The target is a cohesin domain-containing protein from a Marinimicrobia bacterium.

Target sequence: MIKQIFRTHLLVRFAGTVMMIFTLSCADSDYPMDNWIDVPLQELEPPAVFFNPHEINVSVGDTFAVNLYVLQVDNVAGVHLRVQYLRESLQFLDMELGELFIDAFDTLFFWDSTEASYLDVYSFYLADESTYSSGTRSIATAYFRAKNSLDSELIYLRPATRMVTPDNQPITIKSYGIAKINVN

Starting binder sequence: MKSFRELLKELKEEIKEADSLEEIFELLAEFAEELRENFPDDPEAQRALKAIESMLRYLKESR

Computed backbone of the complex, before any changes:
Amino acid sequence: MIKQIFRTHLLVRFAGTVMMIFTLSCADSDYPMDNWIDVPLQELEPPAVFFNPHEINVSVGDTFAVNLYVLQVDNVAGVHLRVQYLRESLQFLDMELGELFIDAFDTLFFWDSTEASYLDVYSFYLADESTYSSGTRSIATAYFRAKNSLDSELIYLRPATRMVTPDNQPITIKSYGIAKINVN
Amino acid sequence: MKSFRELLKELKEEIKEADSLEEIFELLAEFAEELRENFPDDPEAQRALKAIESMLRYLKESR
Repeated sequence: MIKQIFRTHLLVRFAGTVMMIFTLSCADSDYPMDNWIDVPLQELEPPAVFFNPHEINVSVGDTFAVNLYVLQVDNVAGVHLRVQYLRESLQFLDMELGELFIDAFDTLFFWDSTEASYLDVYSFYLADESTYSSGTRSIATAYFRAKNSLDSELIYLRPATRMVTPDNQPITIKSYGIAKINVN
Repeated sequence: MKSFRELLKELKEEIKEADSLEEIFELLAEFAEELRENFPDDPEAQRALKAIESMLRYLKESR
């Protein structure tokens, strides 16, 4: 089968991903308390999805990170996030698994960045009948490079942005936060 | 032959190298068939199969 031959190249990309994880500090200095205060200013009614930080100031050429977050969700076993971003302003670089499913046996995590106007991100619990997550947690970290001095927003697109329970029942998302990206 | 855990690790690597969502969908479907046929008595594999089948149903409905 031809597909078995093509699969031997995955190890090289995996090693690159691991290196990127190690270069990111888990230091709390990148997440000041006033970012959490901004959730009420966006009037987010839980359960919600949002970005942290919700406003980012960078210079052209800078690489930066944005966390995709759930707010006060219950019984989550899978998520699909569709994130609009402006390719004229931002270059998408990579995505890392967040902490939403940190207690899972394993997680299937992948994204599709081929569309011109949005990014699709998928994360699902595997292998444990009782595995699910609740609370306020990061789903994933998205990495971008600022290409141009052009302000833009990150927006969760509906209806594609969805969350499901272990029984594949939809979870109502009541509100959607926005991230503002200011590039100077 | 390969264990469930080894097959899962390989699947995750293949997903990272995939060039499209449709290719990922095909990889998930092939993996599900592998678990169904070759791991019918492995509870961990069967729970993963249930999760993957649910994900595949979701992906088909969202297209």

Nothing here is measured: all structures and outcomes are computed predictions.

## Trial 1: K16E, E17A

In binder helix 1, K16 grazes target L10 and E17 makes no steady contact. Is the predicted effect on affinity enhancing, neutral or detrimental?

Detrimental. The binder has no reliable placement, which such sparse contacts do not explain.

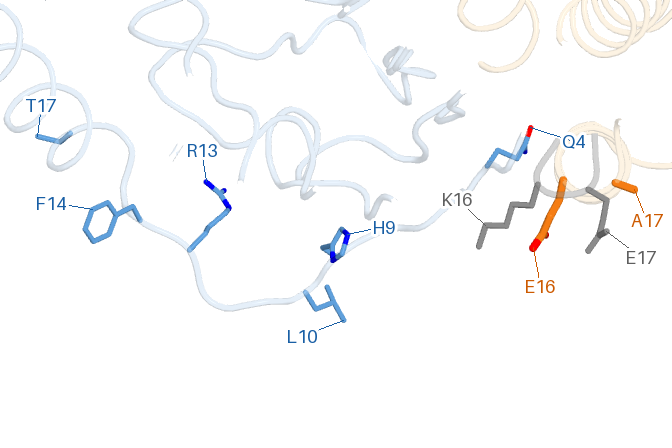
K16E and E17A near target L10 and R13, with old side chains gray, new ones orange and target residues blue. In every panel, a dashed line is a polar contact in that particular model; the text counts only contacts that most of the models share.

## Trial 2: E17P, Y58R

Binder Y58, in helix 3, packs against target H80 and R162 and hydrogen bonds to H80 and the A160 backbone. Is predicted binding increased, decreased or unchanged?

Decreased, with no dependable pose. Arginine may be repelled by target R162, or proline may disrupt helix 1.

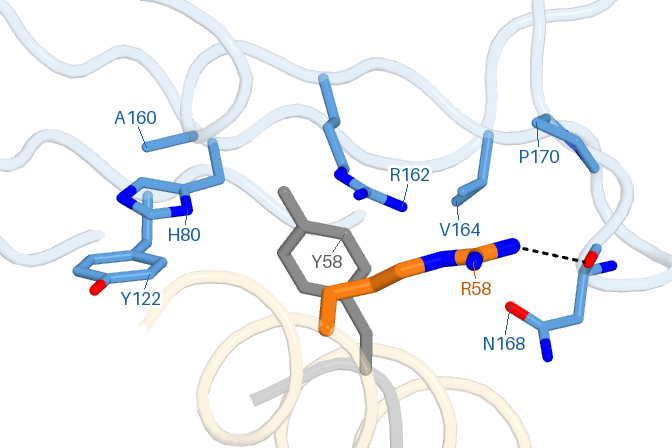
Y58R with target H80, A160 and R162.

## Trial 3: I15W, E17M, L59F

Binder I15 rests on target F110, and L59 on target Y122. Is this variant predicted to be affinity-enhancing, affinity-reducing or neutral?

Affinity-reducing. Its placement is uncertain, perhaps because the larger rings crowd the interface.

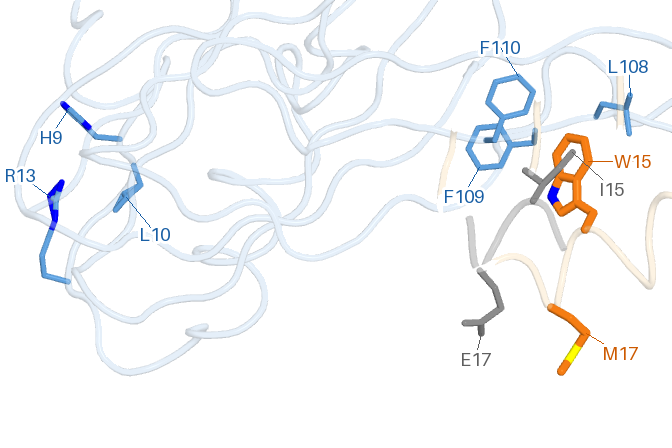
I15W and E17M near target L10 and F110.

## Trial 4: R47K, S54A

In helix 3, R47 lies along target loop A127–E129 and hydrogen bonds to its backbone, while S54 hydrogen bonds to target N168. Is predicted binding stronger or weaker?

Neither; about equal. The pose shifts, leaving K47 against target A127 and A54 against N168. The lost hydrogen bonds seem dispensable here, and the starting design remains the current lead.

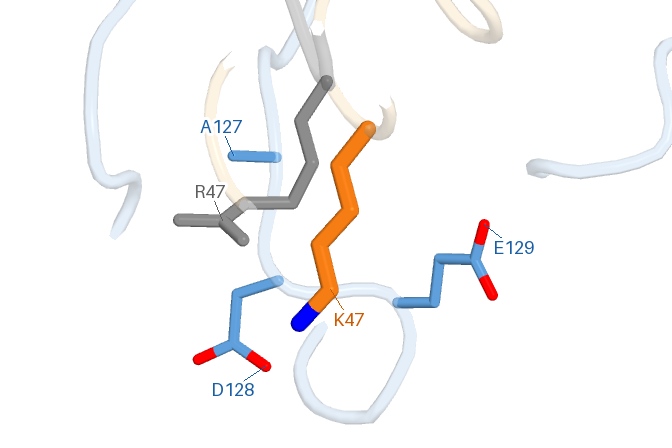
R47K with target A127, D128 and E129.

## Trial 5: E14Q, K16E, R47K

Binder E14 has no steady contact, K16 brushes target L10, and R47 holds the target's A127 loop. How does predicted affinity respond?

It falls, and no reliable pose emerges. Suspicion rests on K16E, shared with trial 1, whose negative charge may suit this acidic target poorly.

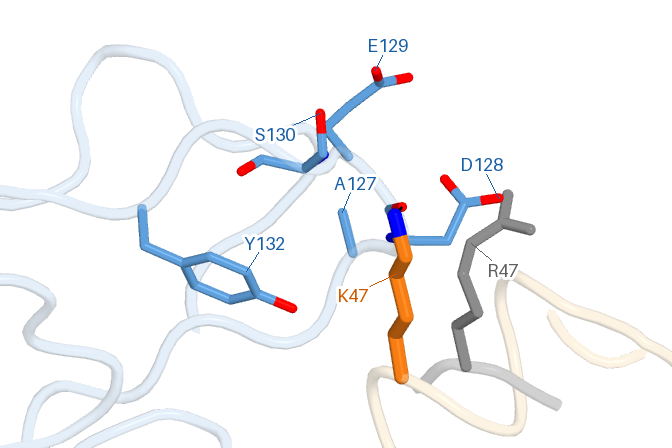
R47K near target A127, E129 and Y132.

## Trial 6: A48L, R57M

In helix 3, A48 grazes target L126 and A127, and R57 grazes target N168. Does predicted binding rise, fall or hold?

It holds. In a shifted pose, L48 packs against target L126, M57 has no steady partner, and binder K12 bonds to the target's T107 backbone. Binder F4 and R47 lose packing, possibly cancelling the gains.

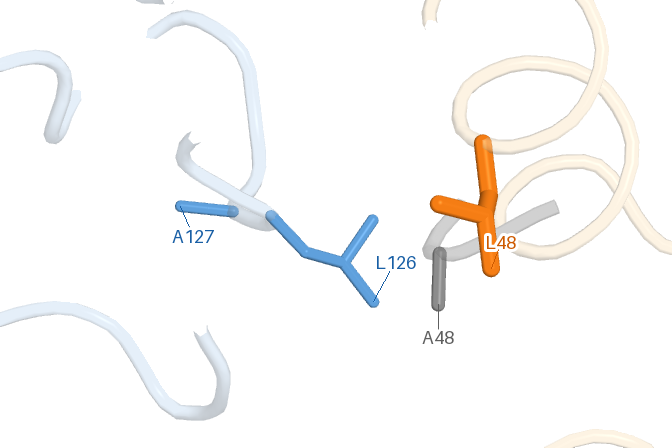
A48L with target L126 and A127.

## Trial 7: K12E, E13G

In helix 1, K12 forms a salt bridge with target D106, while E13 has no steady contact. Is the variant expected to enhance affinity, reduce it or be neutral?

To reduce it. The pose is unreliable, plausibly because glutamate turns the attraction to D106 into repulsion.

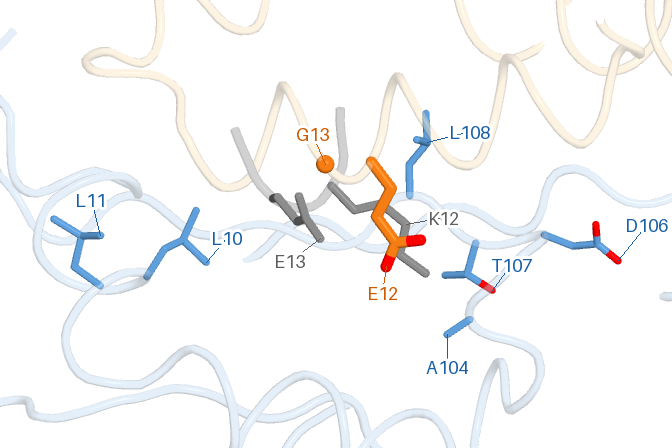
K12E and E13G near target D106 and T107.

## Trial 8: E13G, D19V

Neither binder E13 nor the loop residue D19 touches the target steadily. Is modelled binding stronger or weaker?

About equal. The pose shifts, V19 brushes target T114, and binder R47 stops packing against target A127. Tolerance of E13G here points to K12E as the problem in trial 7.

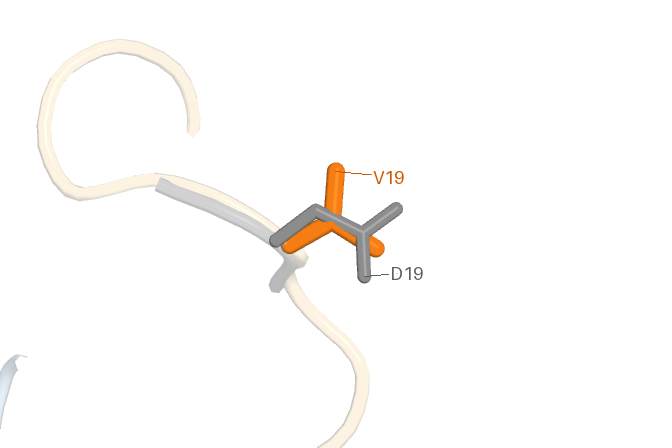
D19V, with no target residue close enough to draw.

## Trial 9: F4Q, L27V

Binder F4 packs against target F105; L27, in helix 2, has no steady contact. Is the computed effect on affinity enhancing, neutral or detrimental?

Detrimental, with no trustworthy pose. Glutamine gives up an aromatic contact, while valine may weaken the binder's fold.

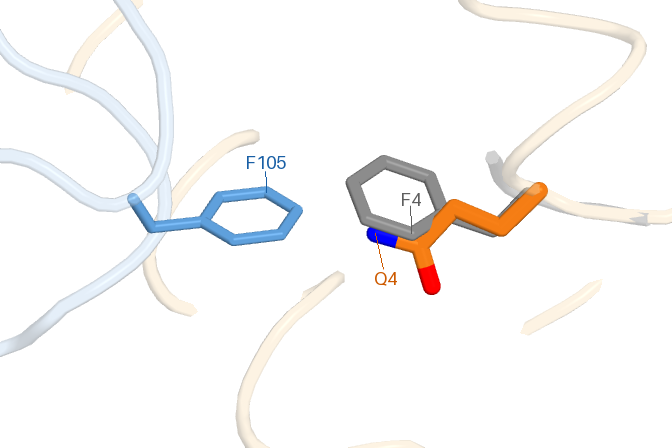
F4Q laid onto the earlier design's pose, with target F105.

## Trial 10: E17Q, I52M

Binder E17 lacks a steady partner, and I52, in helix 3, rests on target L108. Is predicted binding increased, decreased or unchanged?

Essentially unchanged. Q17 stays free and M52 still meets L108, so either hydrophobic side chain seems to serve.

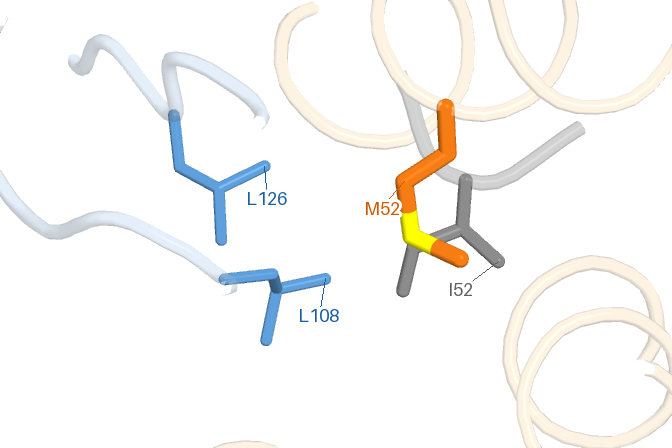
I52M with target L108 and L126.

## Trial 11: E13R, E14Q, E17A

None of these helix 1 glutamates contacts the target steadily. Is the variant predicted to be affinity-enhancing, affinity-reducing or neutral?

Neutral. The replacements form no steady contacts either. Tolerance of E14Q and E17A strengthens the case against K16E in trials 1 and 5.

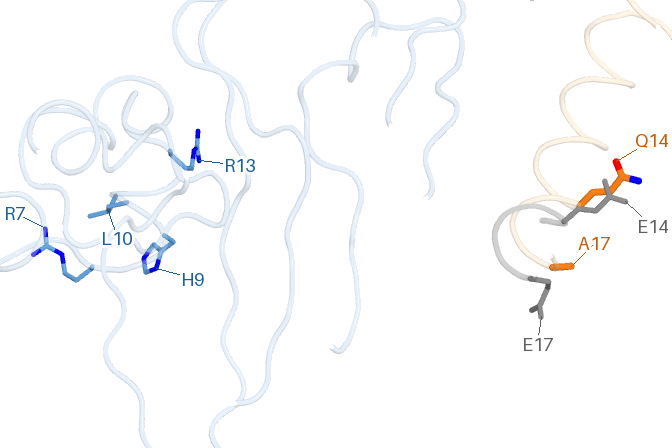
E17A and E14Q near target H9, L10 and R13.

## Trial 12: L27Y, A48L

Binder L27 has no steady target contact, and A48 only skims target L126 and A127. Is predicted binding stronger or weaker?

Weaker, without a dependable pose. A48L was tolerated in trial 6, so the bulky tyrosine is the likelier cause, perhaps by disturbing helix packing.

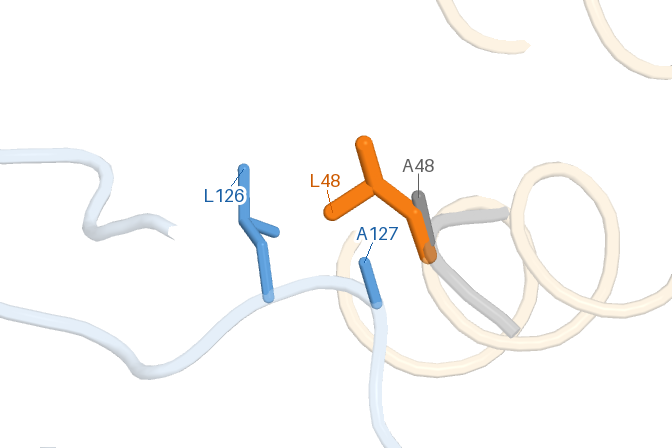
A48L laid onto the earlier design's pose, with target L126 and A127.

## Trial 13: E14Q, Y58A

Binder E14 is free of the target, whereas Y58 lies against target H80 and R162. What is the predicted effect on affinity?

Detrimental, with placement again uncertain. Since E14Q was tolerated in trial 11, losing the ring at 58 probably matters, as it may have in trial 2.

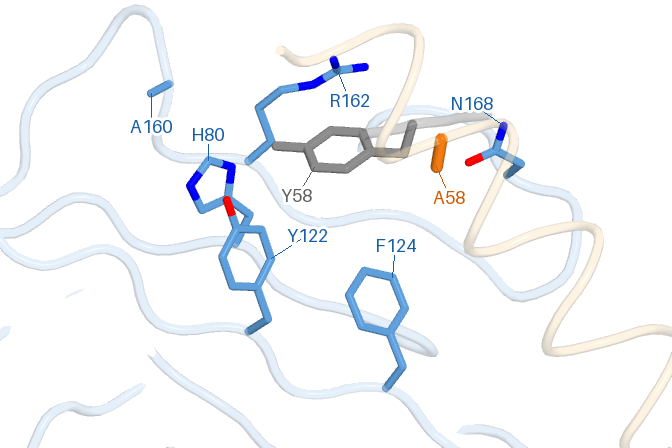
Y58A with target H80, Y122 and R162.

## Trial 14: A51I, M55A, Y58W

Along helix 3, A51 grazes target Y125 and L126, M55 covers target L108, F110 and F124, and Y58 meets target H80 and R162. Is predicted binding increased, decreased or unchanged?

Greatly increased, and this variant becomes the current lead. The pose shifts. I51 packs against target F124 and P166, and A55 keeps only F124. W58 spreads across the target strands at G78–H80, Y122, F124 and R162–V164, with a backbone hydrogen bond to R162.

Binder K50 gains a salt bridge to target D167 and a backbone hydrogen bond to N168, and binder K12 bonds to the target's T107 backbone, while binder I52 and S54 lose packing. Shrinking residue 55 may let the larger neighbours settle against the sheet, but no substitution can be credited alone.

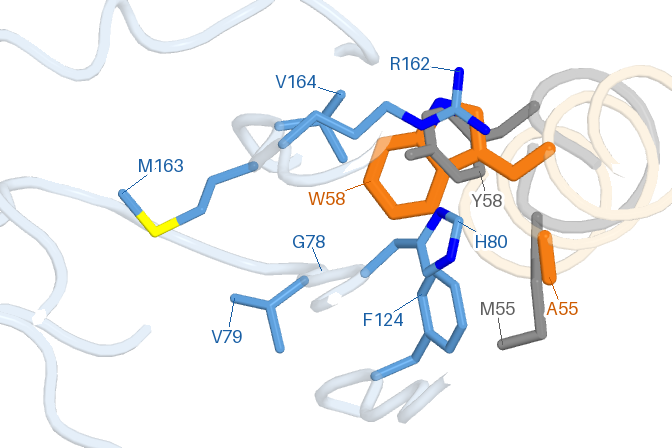
Y58W and M55A with target H80, F124, R162 and V164.

## Trial 15: L8Y, L28M, E44D

In the current lead, L8 touches target F105, D106 and L126, L28 touches target L108 and F110, and E44 touches target F105. Is the variant expected to enhance affinity, reduce it or be neutral?

To reduce it sharply. Y8 bonds to the target's D106 backbone and reaches L108 and A127, but both Y8 and D44 leave F105. M28 keeps only F110, and the K12–T107 and K50–D167 links to the target disappear. Uncovering hydrophobic F105 may contribute.

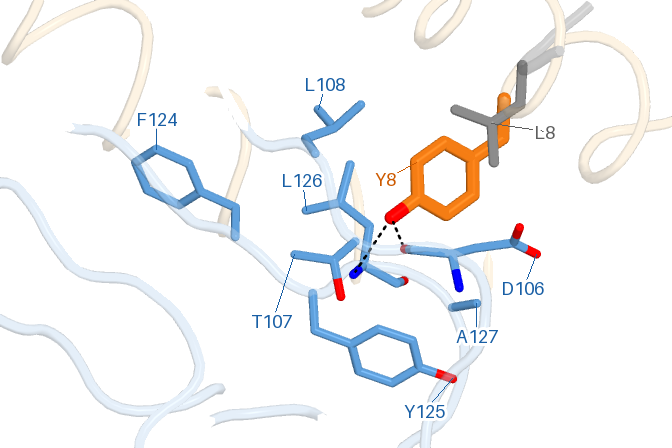
L8Y with target D106, L108 and L126.

## Trial 16: R5K, E44M, K50E

Binder R5 and E44 flank target F105, and K50 pairs with target D167. Is modelled binding stronger or weaker?

Weaker. K5 and M44 keep F105, and M44 adds target D128, but E50 only brushes target P166. Binder R57 gains a hydrogen bond to target N168, while K12 loses its bond to target T107. The charge reversal beside D167 is the likeliest cause.

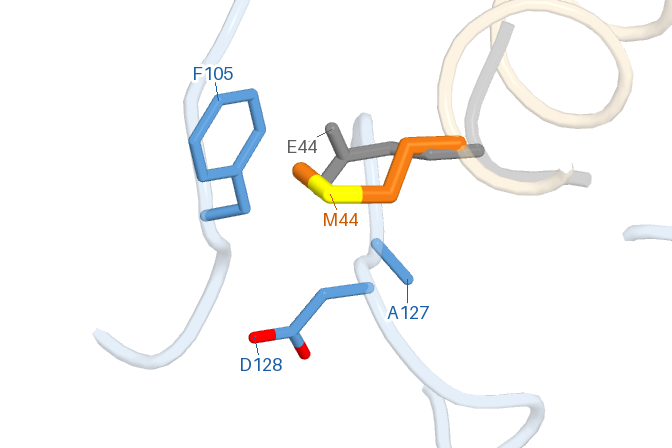
E44M with target F105, A127 and D128.

## Trial 17: L21H, L28M, R47Q

In helix 2, L21 packs against target F110, D112 and Y122, and L28 against target L108 and F110. Binder R47 bonds to the target backbone at A127 and D128. Is the predicted effect on affinity enhancing, neutral or detrimental?

Strongly detrimental. H21 hydrogen bonds to target D112 but leaves both rings, M28 keeps only L108, and Q47 turns to bond with target Y132. New hydrogen bonds apparently cannot replace the lost packing. L28M also features in trial 15, though never alone.

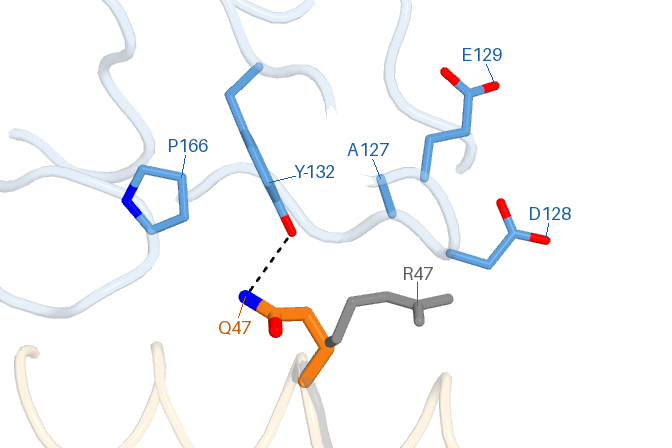
R47Q with target A127, D128 and Y132.

## Trial 18: S54A, E61D

In helix 3, S54 hydrogen bonds to target N168, and E61 forms a salt bridge with target R162. Is predicted binding increased, decreased or unchanged?

Increased, so both substitutions are carried forward. A54 only skims target V164 and N168, and D61 keeps the salt bridge. These contacts do not explain the gain, although alanine may stabilize the helix.

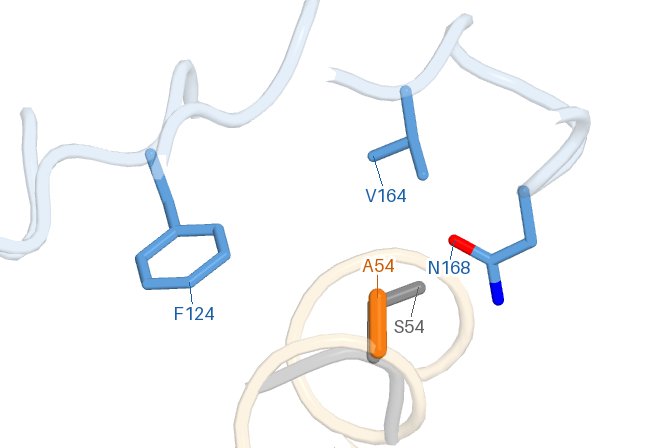
S54A with target F124, V164 and N168.

## What the predictions favor

The best design comes from trial 18 and carries A51I, S54A, M55A, Y58W and E61D. It has a confidently modelled interface and is predicted to bind far better than the start.

Final binder sequence: MKSFRELLKELKEEIKEADSLEEIFELLAEFAEELRENFPDDPEAQRALKIIEAALRWLKDSR

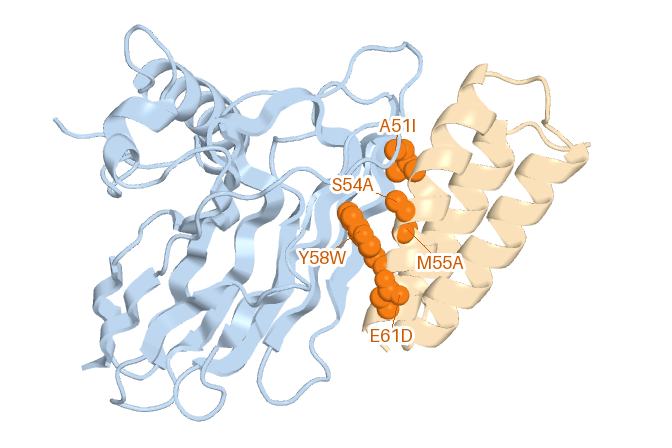
The final complex, with the target pale blue, the binder pale orange and the substituted side chains as orange spheres.

The predictions favor a large aromatic residue at binder position 58, against target H80, F124 and R162–V164, combined with isoleucine at 51 and alanine at 55 over F124. They also favor hydrophobic cover elsewhere: binder F4 and L8 on target F105, I52 or methionine on target L108, and I15, L21, I24, L28 and L59 around target F110 and Y122.

Around this patch, the preferred charges are complementary: lysine at binder 12 and 50 for target D106 and D167, and an acid at 61 for target R162. Binder R47 holds the target's A127 loop, alanine suits 54 alongside D61, and positions 13, 14 and 17 accept several side chains.

Although the substitutions were tested in groups, the predictions argue against acids at binder 12, 16 or 50, removing the ring at 58, replacing L27, and trading hydrophobic packing at 4, 8, 21 or 28 for polar or looser contacts.